# Changing a nanobody against TATA-box-binding protein

The target was TATA-box-binding protein: MSGLEIKIESQSYRVIPSEPVNLADAVKYAEARSNGAFGVIEYEDPRALIVVDTDGSLLIHGISNPEAASLIAEATLLRIGLSEKGLVIESGEVLASFSVGRAVLIDLAADRFKDANHDLRLDALRIAAKRYNCTILLFSNGRGIVMGQSSRKVAEMAVSHWLTELSEEGALA

The starting nanobody, numbered sequentially like the target, was: QVQLQESGGGLVQAGGSLRLSCAASGSDFSSATWTWYRQAPGKQREWVATMLKDGGTNYASSVEGRFTLSRDNAKNTVYLQMNSLKPEDTAVYYCNLVVSNKQYWGQGTQVTVSS

Backbone model:
């Protein structure tokens, strides 16, 4: 990785327990706030937001890795009187940042690649990384953002691929 | 700040009994959930038992019928009575407390069951 460092800024996780969470029990035992359809549990330490979804699964926000998401989910299930075993954990989309350490010639890149466009509102190169199912935003100062991908490794592959393409066309100064 | 202190661990022969204590410093545990976990060397941490905020108790199948949770509210303490101990119960036992949406952990107490 030629100076590339991708930082995960946020990710969500869905945890599917062996028994679906009953919303009334989440309110009674885990201090969930409910609108009748879903519930929200706000943890202060670790800081996390957990949504009890309509299907009884948990959506976990504010946790940066799946192991930590599993731990807070397990604790929550036990708090409600449910089993902590047999969990299925699905990673949601990431928002990741990176820096290439080089200037990006946005207009040149947009001219050379049909999947790259100058996003005038953001003043950034917007890349549709279709092979990798994600979007890359690159700013002229060499900072970038990856969104839409749920896998860190695939996001890294997408960035590496496009940086190579941009470099070969002279769009990185 | 809430601090937890486990005690009551030690060495015991198979078939023996121990009572673990988890004492919390602080003032408001009326909505607390208390959980015991254990971890043997080289193994993942394992849930043992939970006391729910309404006083209900749940136990892992491996300890049900042998372990009993109780609480002394005046001392802010939860007890784990461990009877009919087996060598496979050997582990460091950790107390976990959830109150006001914050988790607290003790440092653990060693339980060793010899055959």
């Amino acid at each position: 990785m030629s100076g590339l460092e991708i930082k995960i800024e946020s990710q969500s996780y869905r945890v599917i327990p062996s028994e679906p969470v009953n919303l009334a029990d989440a309110v009674k035992y885990a201090e969930a706030r409910s609108n009748g359809a879903f519930g929200v549990i706000e943890y202060e330490d670790p800081r996390a937001l957990i949504v009890v979804d309509t299907d009884g699964s948990l959506l976990i926000h504010g946790i940066s890795n799946p192991e930590a998401a599993s731990l807070i989910a397990e604790a929550t299930l036990l708090r409600i009187g449910l089993s902590e075993k047999g969990l299925v954990i699905e990673s949601g989309e990431v928002l990741a940042s990176f820096s290439v350490g080089r200037a990006v010639l946005i207009d040149l890149a947009a001219d050379r690649f049909k999947d790259a466009n100058h996003d005038l509102r953001l003043d950034a190169l917007r890349i549709a990384a279709k092979r990798y199912n994600c979007t890359i935003l690159l700013f002229s100062n060499g900072r970038g953002i990856v969104m839409g991908q749920s896998s860190r490794k695939v996001a890294e592959m997408a960035v590496s691929h496009w940086l190579t393409e941009l470099s070969e066309e002279g769009a990185l100064a | 700040q809430v601090q937890l202190q486990e005690s009551g661990g030690g060495l015991v022969q198979a078939g023996g009994s121990l009572r673990l204590s988890c004492a919390a410093s602080g003032s408001d545990f009326s909505s607390a959930t208390w959980t015991w976990y254990r971890q043997a060397p080289g193994k993942q941490r394992e849930w043992v038992a939970t006391m729910l905020k309404d006083g209900g108790t749940n136990y892992a199948s491996s300890v049900e019928g042998r372990f009993t949770l109780s609480r002394d509210n005046a001392k802010n303490t939860v007890y784990l009575q461990m009877n009919s101990l087996k060598p496979e119960d050997t582990a460091v036992y950790y107390c976990n407390l959830v109150v006001s949406n914050k988790q607290y952990w003790g440092q653990g107490t060693q339980v060793t069951v010899s055959s």

All structures and outcomes here were computed, and none was confirmed by experiment.

## Design 1: K53I+S100R+K102R

The binder was first modified through K53I+S100R+K102R, and its predicted affinity fell sharply. Its Lys53, in CDR2, had contacted target Lys28 and Tyr29, while in CDR3 Ser100 had grazed target Glu31 and Lys102 had rested against target Glu44. The variant could not be placed reliably, and no single change could be blamed.

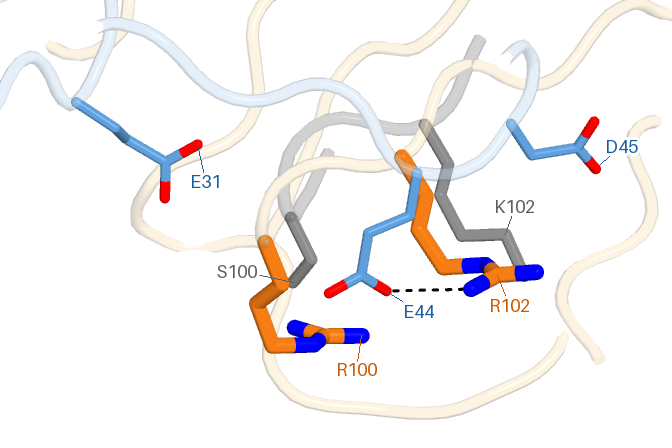
Binder changes S100R+K102R near target Glu31, Glu44 and Asp45, with old side chains gray, new ones orange and target residues blue. Here and below, any dashes link polar atoms that lie close in one sampled model; some don't hold up in repeat predictions, and the text doesn't count them.

## Design 2: V99W+Q103I

The prediction for V99W+Q103I placed it above the running best. Binder Gln103 had only brushed the target, whereas Ile103 settled against target Tyr43, Pro46 and Ile72 and made a backbone-to-backbone hydrogen bond with Asp45. That nonpolar patch probably suited isoleucine, although V99W, with no steady contact before or after, may also have contributed. Binder Asn101 lost hydrogen bonds to target Glu42 and Arg79. Both changes were carried forward.

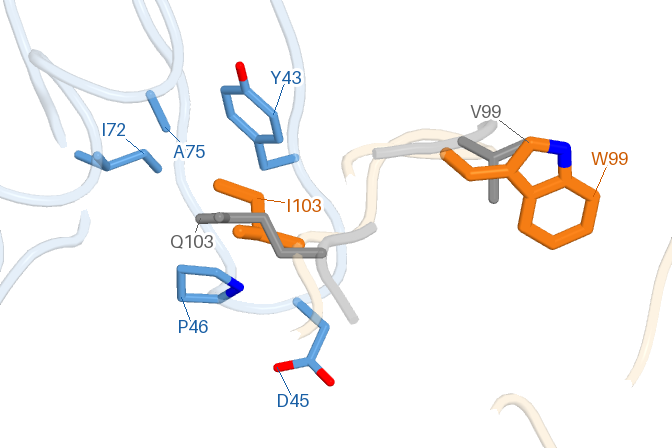
Binder changes V99W+Q103I, with target Tyr43, Asp45, Pro46 and Ile72.

## Design 3: K53P

With K53P included, the binder was expected to underperform the running best by far. Its Lys53 had by now formed a salt bridge with target Glu31 while lying against Tyr29. Proline left no dependable binding arrangement, perhaps because its ring restricted the CDR2 backbone.

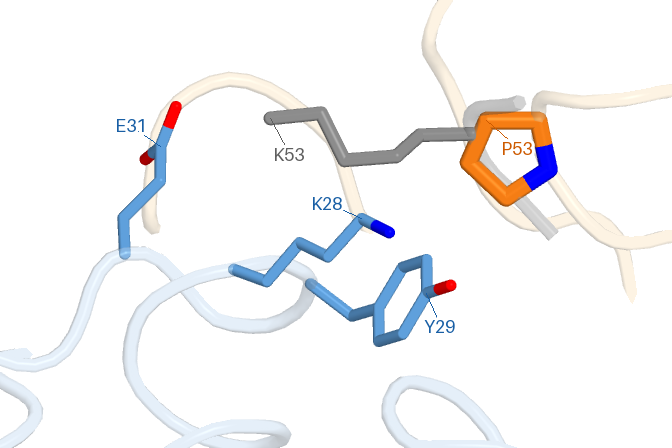
Binder change K53P, with target Lys28, Tyr29 and Glu31.

## Design 4: K53I+G56I+K102R

For K53I+G56I+K102R, the direction of predicted binding was upward, and all three changes were kept. Binder Ile53 gave up the salt bridge but stayed against the ring of target Tyr29, which binder Ile56 now grazed. Binder Arg102 lay against target Glu44 and Asp45, as lysine had, and binder Asn101 gained a backbone hydrogen bond to target Glu31. Two of these changes had appeared in design 1, casting suspicion on S100R there, though the surrounding sequence differed.

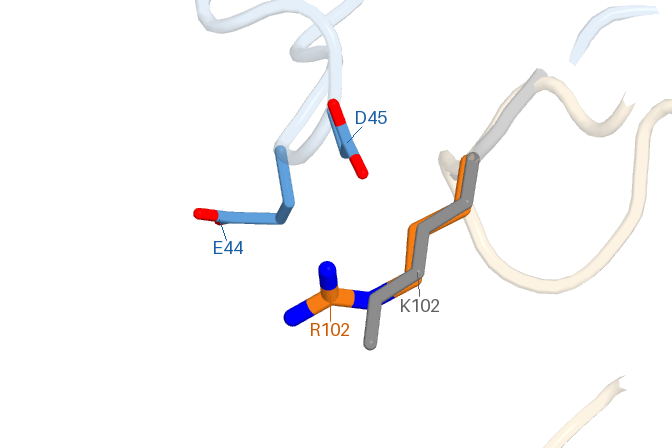
Binder change K102R, with target Glu44 and Asp45.

## Design 5: S31T

The S31T variant was predicted to engage the target about as strongly as the running best did. Neither serine nor threonine made steady contact from this CDR1 position, so the extra methyl group apparently had nothing to act on. Serine stayed.

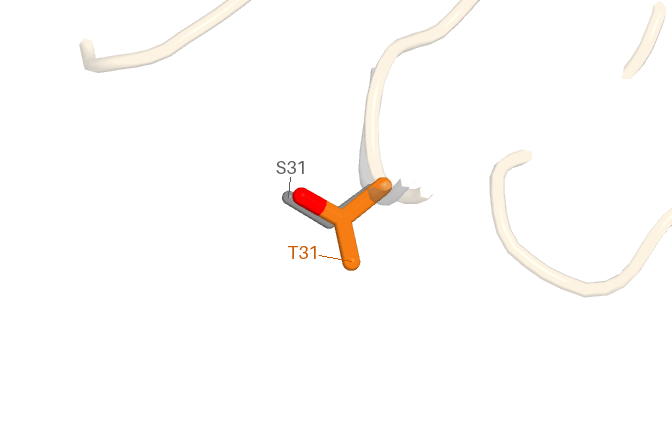
Binder change S31T, with no target residue near enough to draw.

## Design 6: R102L

The next change was R102L, and modelled affinity fell steeply. Binder Arg102 had sat against target Glu44 and Asp45, and with leucine no convincing complex emerged. The likely reason was that a nonpolar side chain replaced a positive charge beside two acidic residues.

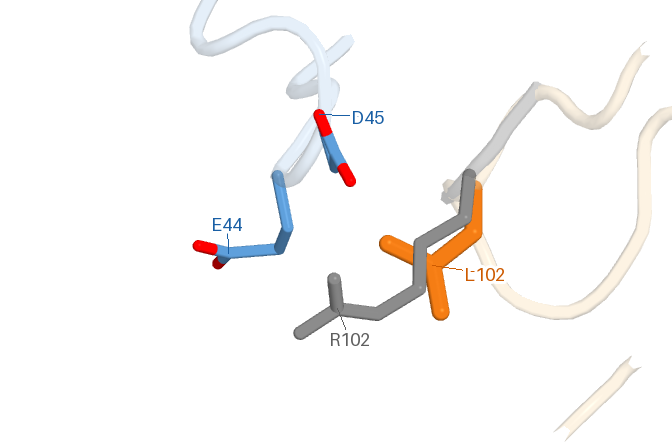
Binder change R102L, with target Glu44 and Asp45.

## Design 7: T33R+L52V+N58D

The calculation put T33R+L52V+N58D far below the running best. Binder Thr33 had leaned on target Arg79, and binder Leu52 on target Tyr29 and Gly81, with the binder's Asn58 just reaching that glycine. The variant's placement was uncertain. A new arginine beside target Arg79 may have been repelled, but that change was never tested alone.

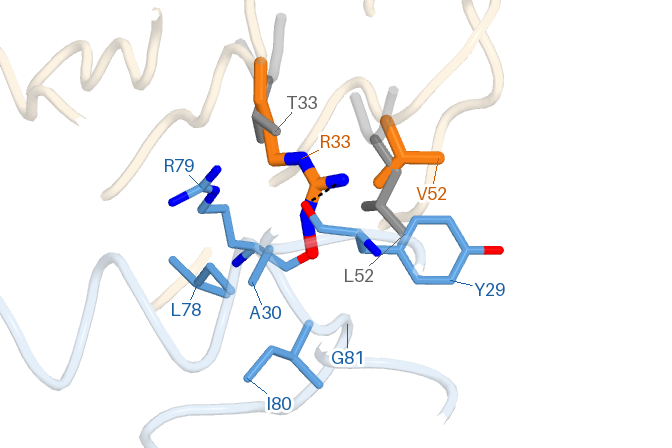
Binder changes T33R+L52V, with target Tyr29, Arg79 and Gly81.

## Design 8: I56P+N58D

Carrying I56P+N58D, the binder was expected to trail the running best badly. Its Ile56 and Asn58 had only skimmed target Tyr29 and Gly81, respectively, so the contacts did not explain why a reliable fit vanished. Proline may have distorted CDR2, or the negative charge of N58D, shared with design 7, may have been unwelcome.

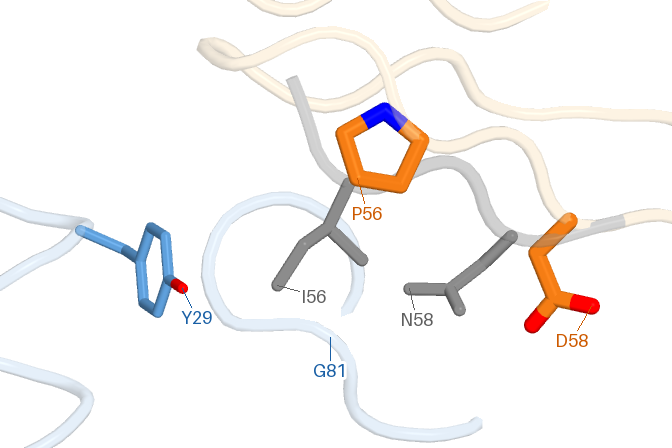
Binder changes I56P+N58D, with target Tyr29 and Gly81.

## Design 9: S100L+N101G+I103E

For S100L+N101G+I103E, computed binding pointed steeply downward. Binder Ser100 had hardly met the target, but Asn101 and Ile103 had paired their backbones with target Glu44 and Asp45. No trustworthy arrangement remained. Glycine may have loosened CDR3, and glutamate would have brought negative charge to a nonpolar patch beside acidic residues.

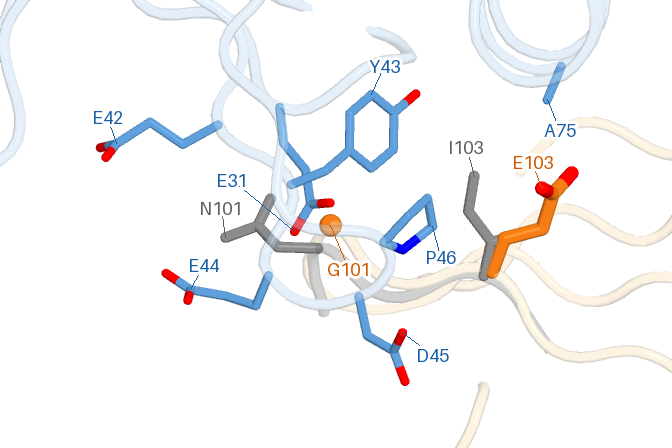
Binder changes N101G+I103E, with target Glu31 and Glu42 through Pro46.

## Design 10: R102H

The R102H variant was predicted to engage the target far less strongly than the running best did. Binder His102 still lay against target Glu44 and Asp45, but binder Asn101 lost its backbone hydrogen bond to target Glu31. Histidine is shorter than arginine and mostly neutral. Together with leucine, it suggested that this position needed a long, positive side chain.

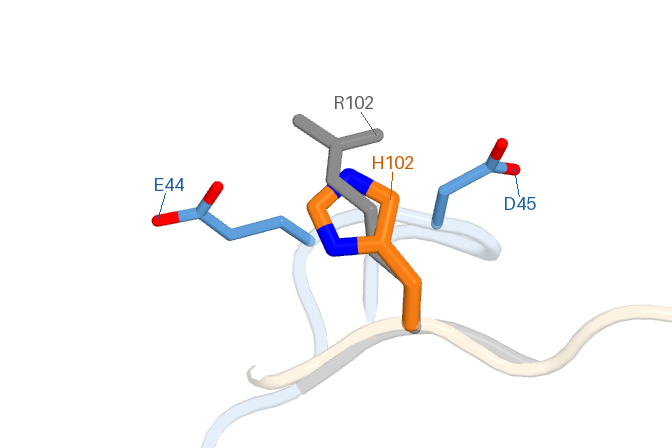
Binder change R102H, with target Glu44 and Asp45.

## Design 11: R102K+I103L

The binder was then modified through R102K+I103L, and its predicted affinity held about steady. Its Lys102 retained the contacts with target Glu44 and Asp45, and its Leu103 those with target Tyr43, Pro46 and the Asp45 backbone. Preserving charge at one position and nonpolar bulk at the other seemed sufficient. The running best was unchanged.

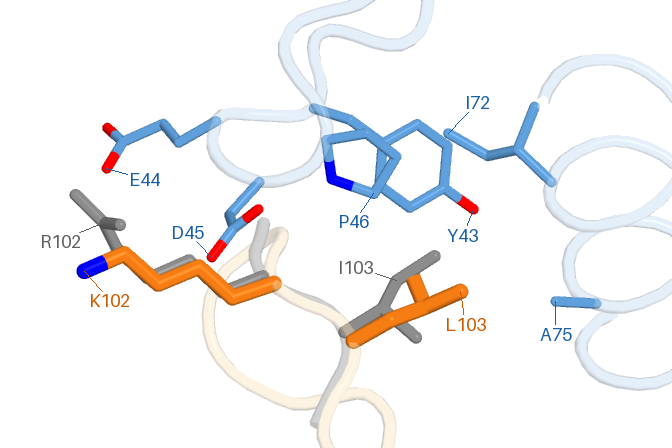
Binder changes R102K+I103L, with target Tyr43, Glu44, Asp45 and Pro46.

## Design 12: L52F+D54L

The prediction ranked L52F+D54L far below the running best. Binder Asp54 had formed a salt bridge with target Lys28 and a hydrogen bond with Tyr29, whose side chain also lay near binder Leu52. The variant found no clear position. Leucine could supply neither polar interaction, and phenylalanine may have crowded the site, but their effects were not separated.

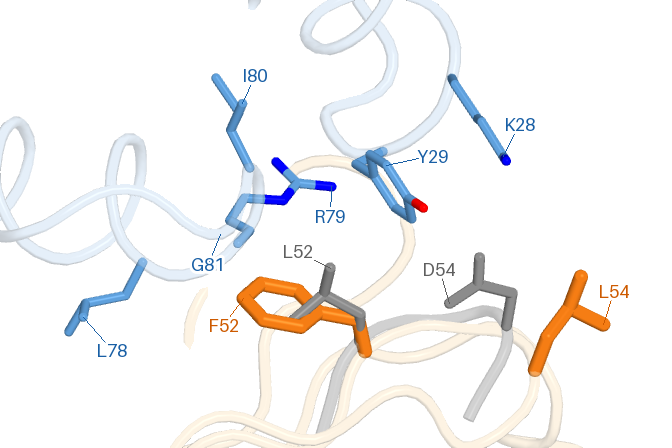
Binder changes L52F+D54L, with target Lys28, Tyr29 and Gly81.

## Design 13: D54R+S100A+I103M

With D54R+S100A+I103M, the binder was expected to fall far short of the running best. Its new contacts could not be assigned with confidence. Reversing the charge of binder Asp54 beside target Lys28 was a plausible cause, though methionine might also have fitted target Tyr43 and Pro46 poorly. Binder Ser100 had little contact to lose.

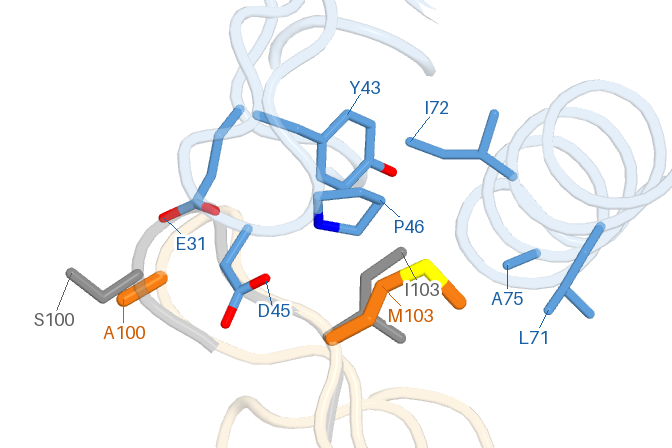
Binder changes S100A+I103M, with target Glu31, Tyr43, Pro46 and Ile72.

## Design 14: V98I

For V98I, the direction of modelled binding was upward, and the change was kept. In CDR3, Ile98 rested against target Arg79, as valine had. Binder Leu52 now reached that arginine too, and binder Arg102 gained a salt bridge with target Glu44. One extra carbon may have filled space along Arg79 and helped both loops settle.

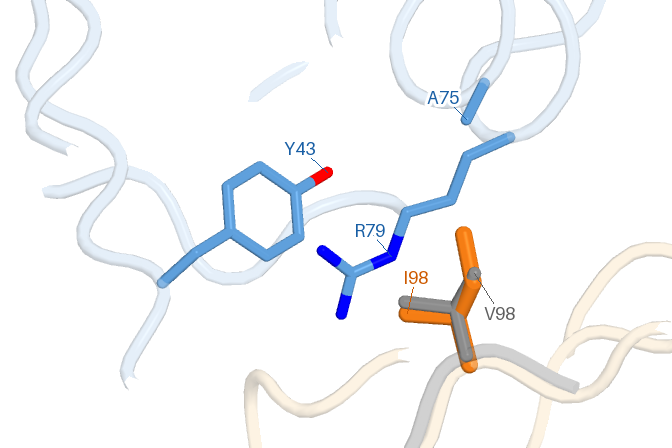
Binder change V98I, with target Tyr43, Ala75 and Arg79.

## Design 15: I56T+I98V+I103S

The I56T+I98V+I103S variant was predicted to hold the target far less strongly than the running best did. It altered a marginal contact with target Tyr29, undid the previous change and yielded no reliable complex. Since binder Val98 had been tolerated earlier, the larger cost probably lay elsewhere, perhaps in offering small, polar serine to target Tyr43 and Pro46.

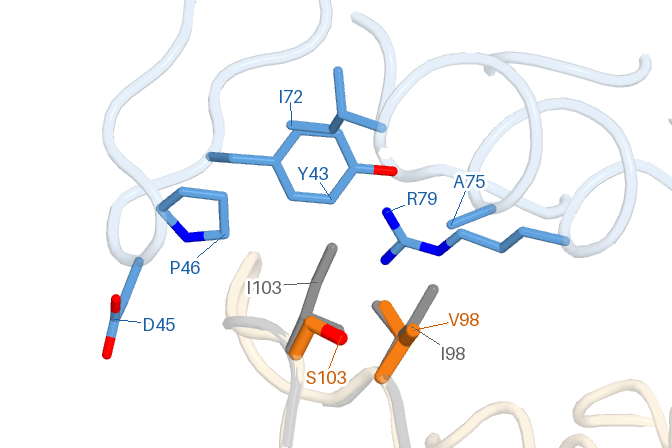
Binder changes I98V+I103S, with target Tyr43, Pro46 and Arg79.

## Design 16: T50A+L52V+I53V

The binder was modified through T50A+L52V+I53V, and its computed affinity dropped sharply. Its Thr50 had brushed target Leu78, its Leu52 had met target Tyr29, Arg79 and Gly81, and its Ile53 had shared that tyrosine. Shortening all three side chains left the binding geometry uncertain, possibly because CDR2 no longer filled the space against the target.

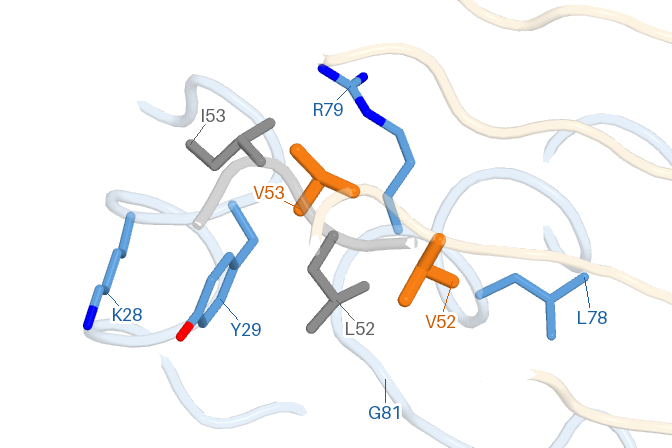
Binder changes L52V+I53V, with target Tyr29, Arg79 and Gly81.

## What this target wanted

The overall best was design 14, carrying K53I+G56I+V98I+V99W+K102R+Q103I. It had a confidently modelled interface and was predicted to bind far better than the start.

Its sequence was: QVQLQESGGGLVQAGGSLRLSCAASGSDFSSATWTWYRQAPGKQREWVATMLIDGITNYASSVEGRFTLSRDNAKNTVYLQMNSLKPEDTAVYYCNLIWSNRIYWGQGTQVTVSS

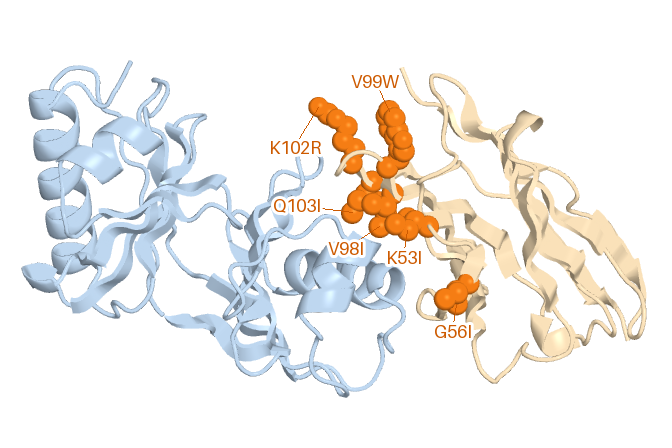
The whole final complex, with the target pale blue, the binder pale orange and side chains differing from the start as orange spheres.

In the binder's CDR3, the predictions favored isoleucine over valine at 98 against target Arg79, arginine or lysine at 102 beside target Glu44 and Asp45, and isoleucine or leucine at 103 against target Tyr43 and Pro46. Binder positions 101 and 103 also paired backbones with that acidic stretch.

In CDR2, they favored designs with nonpolar Leu52 and Ile53 around target Tyr29, and with acidic Asp54 bonded to target Lys28 and Tyr29. Binder Thr33 met target Arg79, and the aromatic framework residues Tyr37 and Trp47, never varied, covered target Leu78.

The predictions argued against proline at binder position 53 and leucine or histidine at 102. Less certainly, because the changes came in groups, they also disfavored shrinking CDR2 side chains, replacing Asp54, and introducing aspartate at 58, arginine at 33 or 100, or serine or glutamate at 103.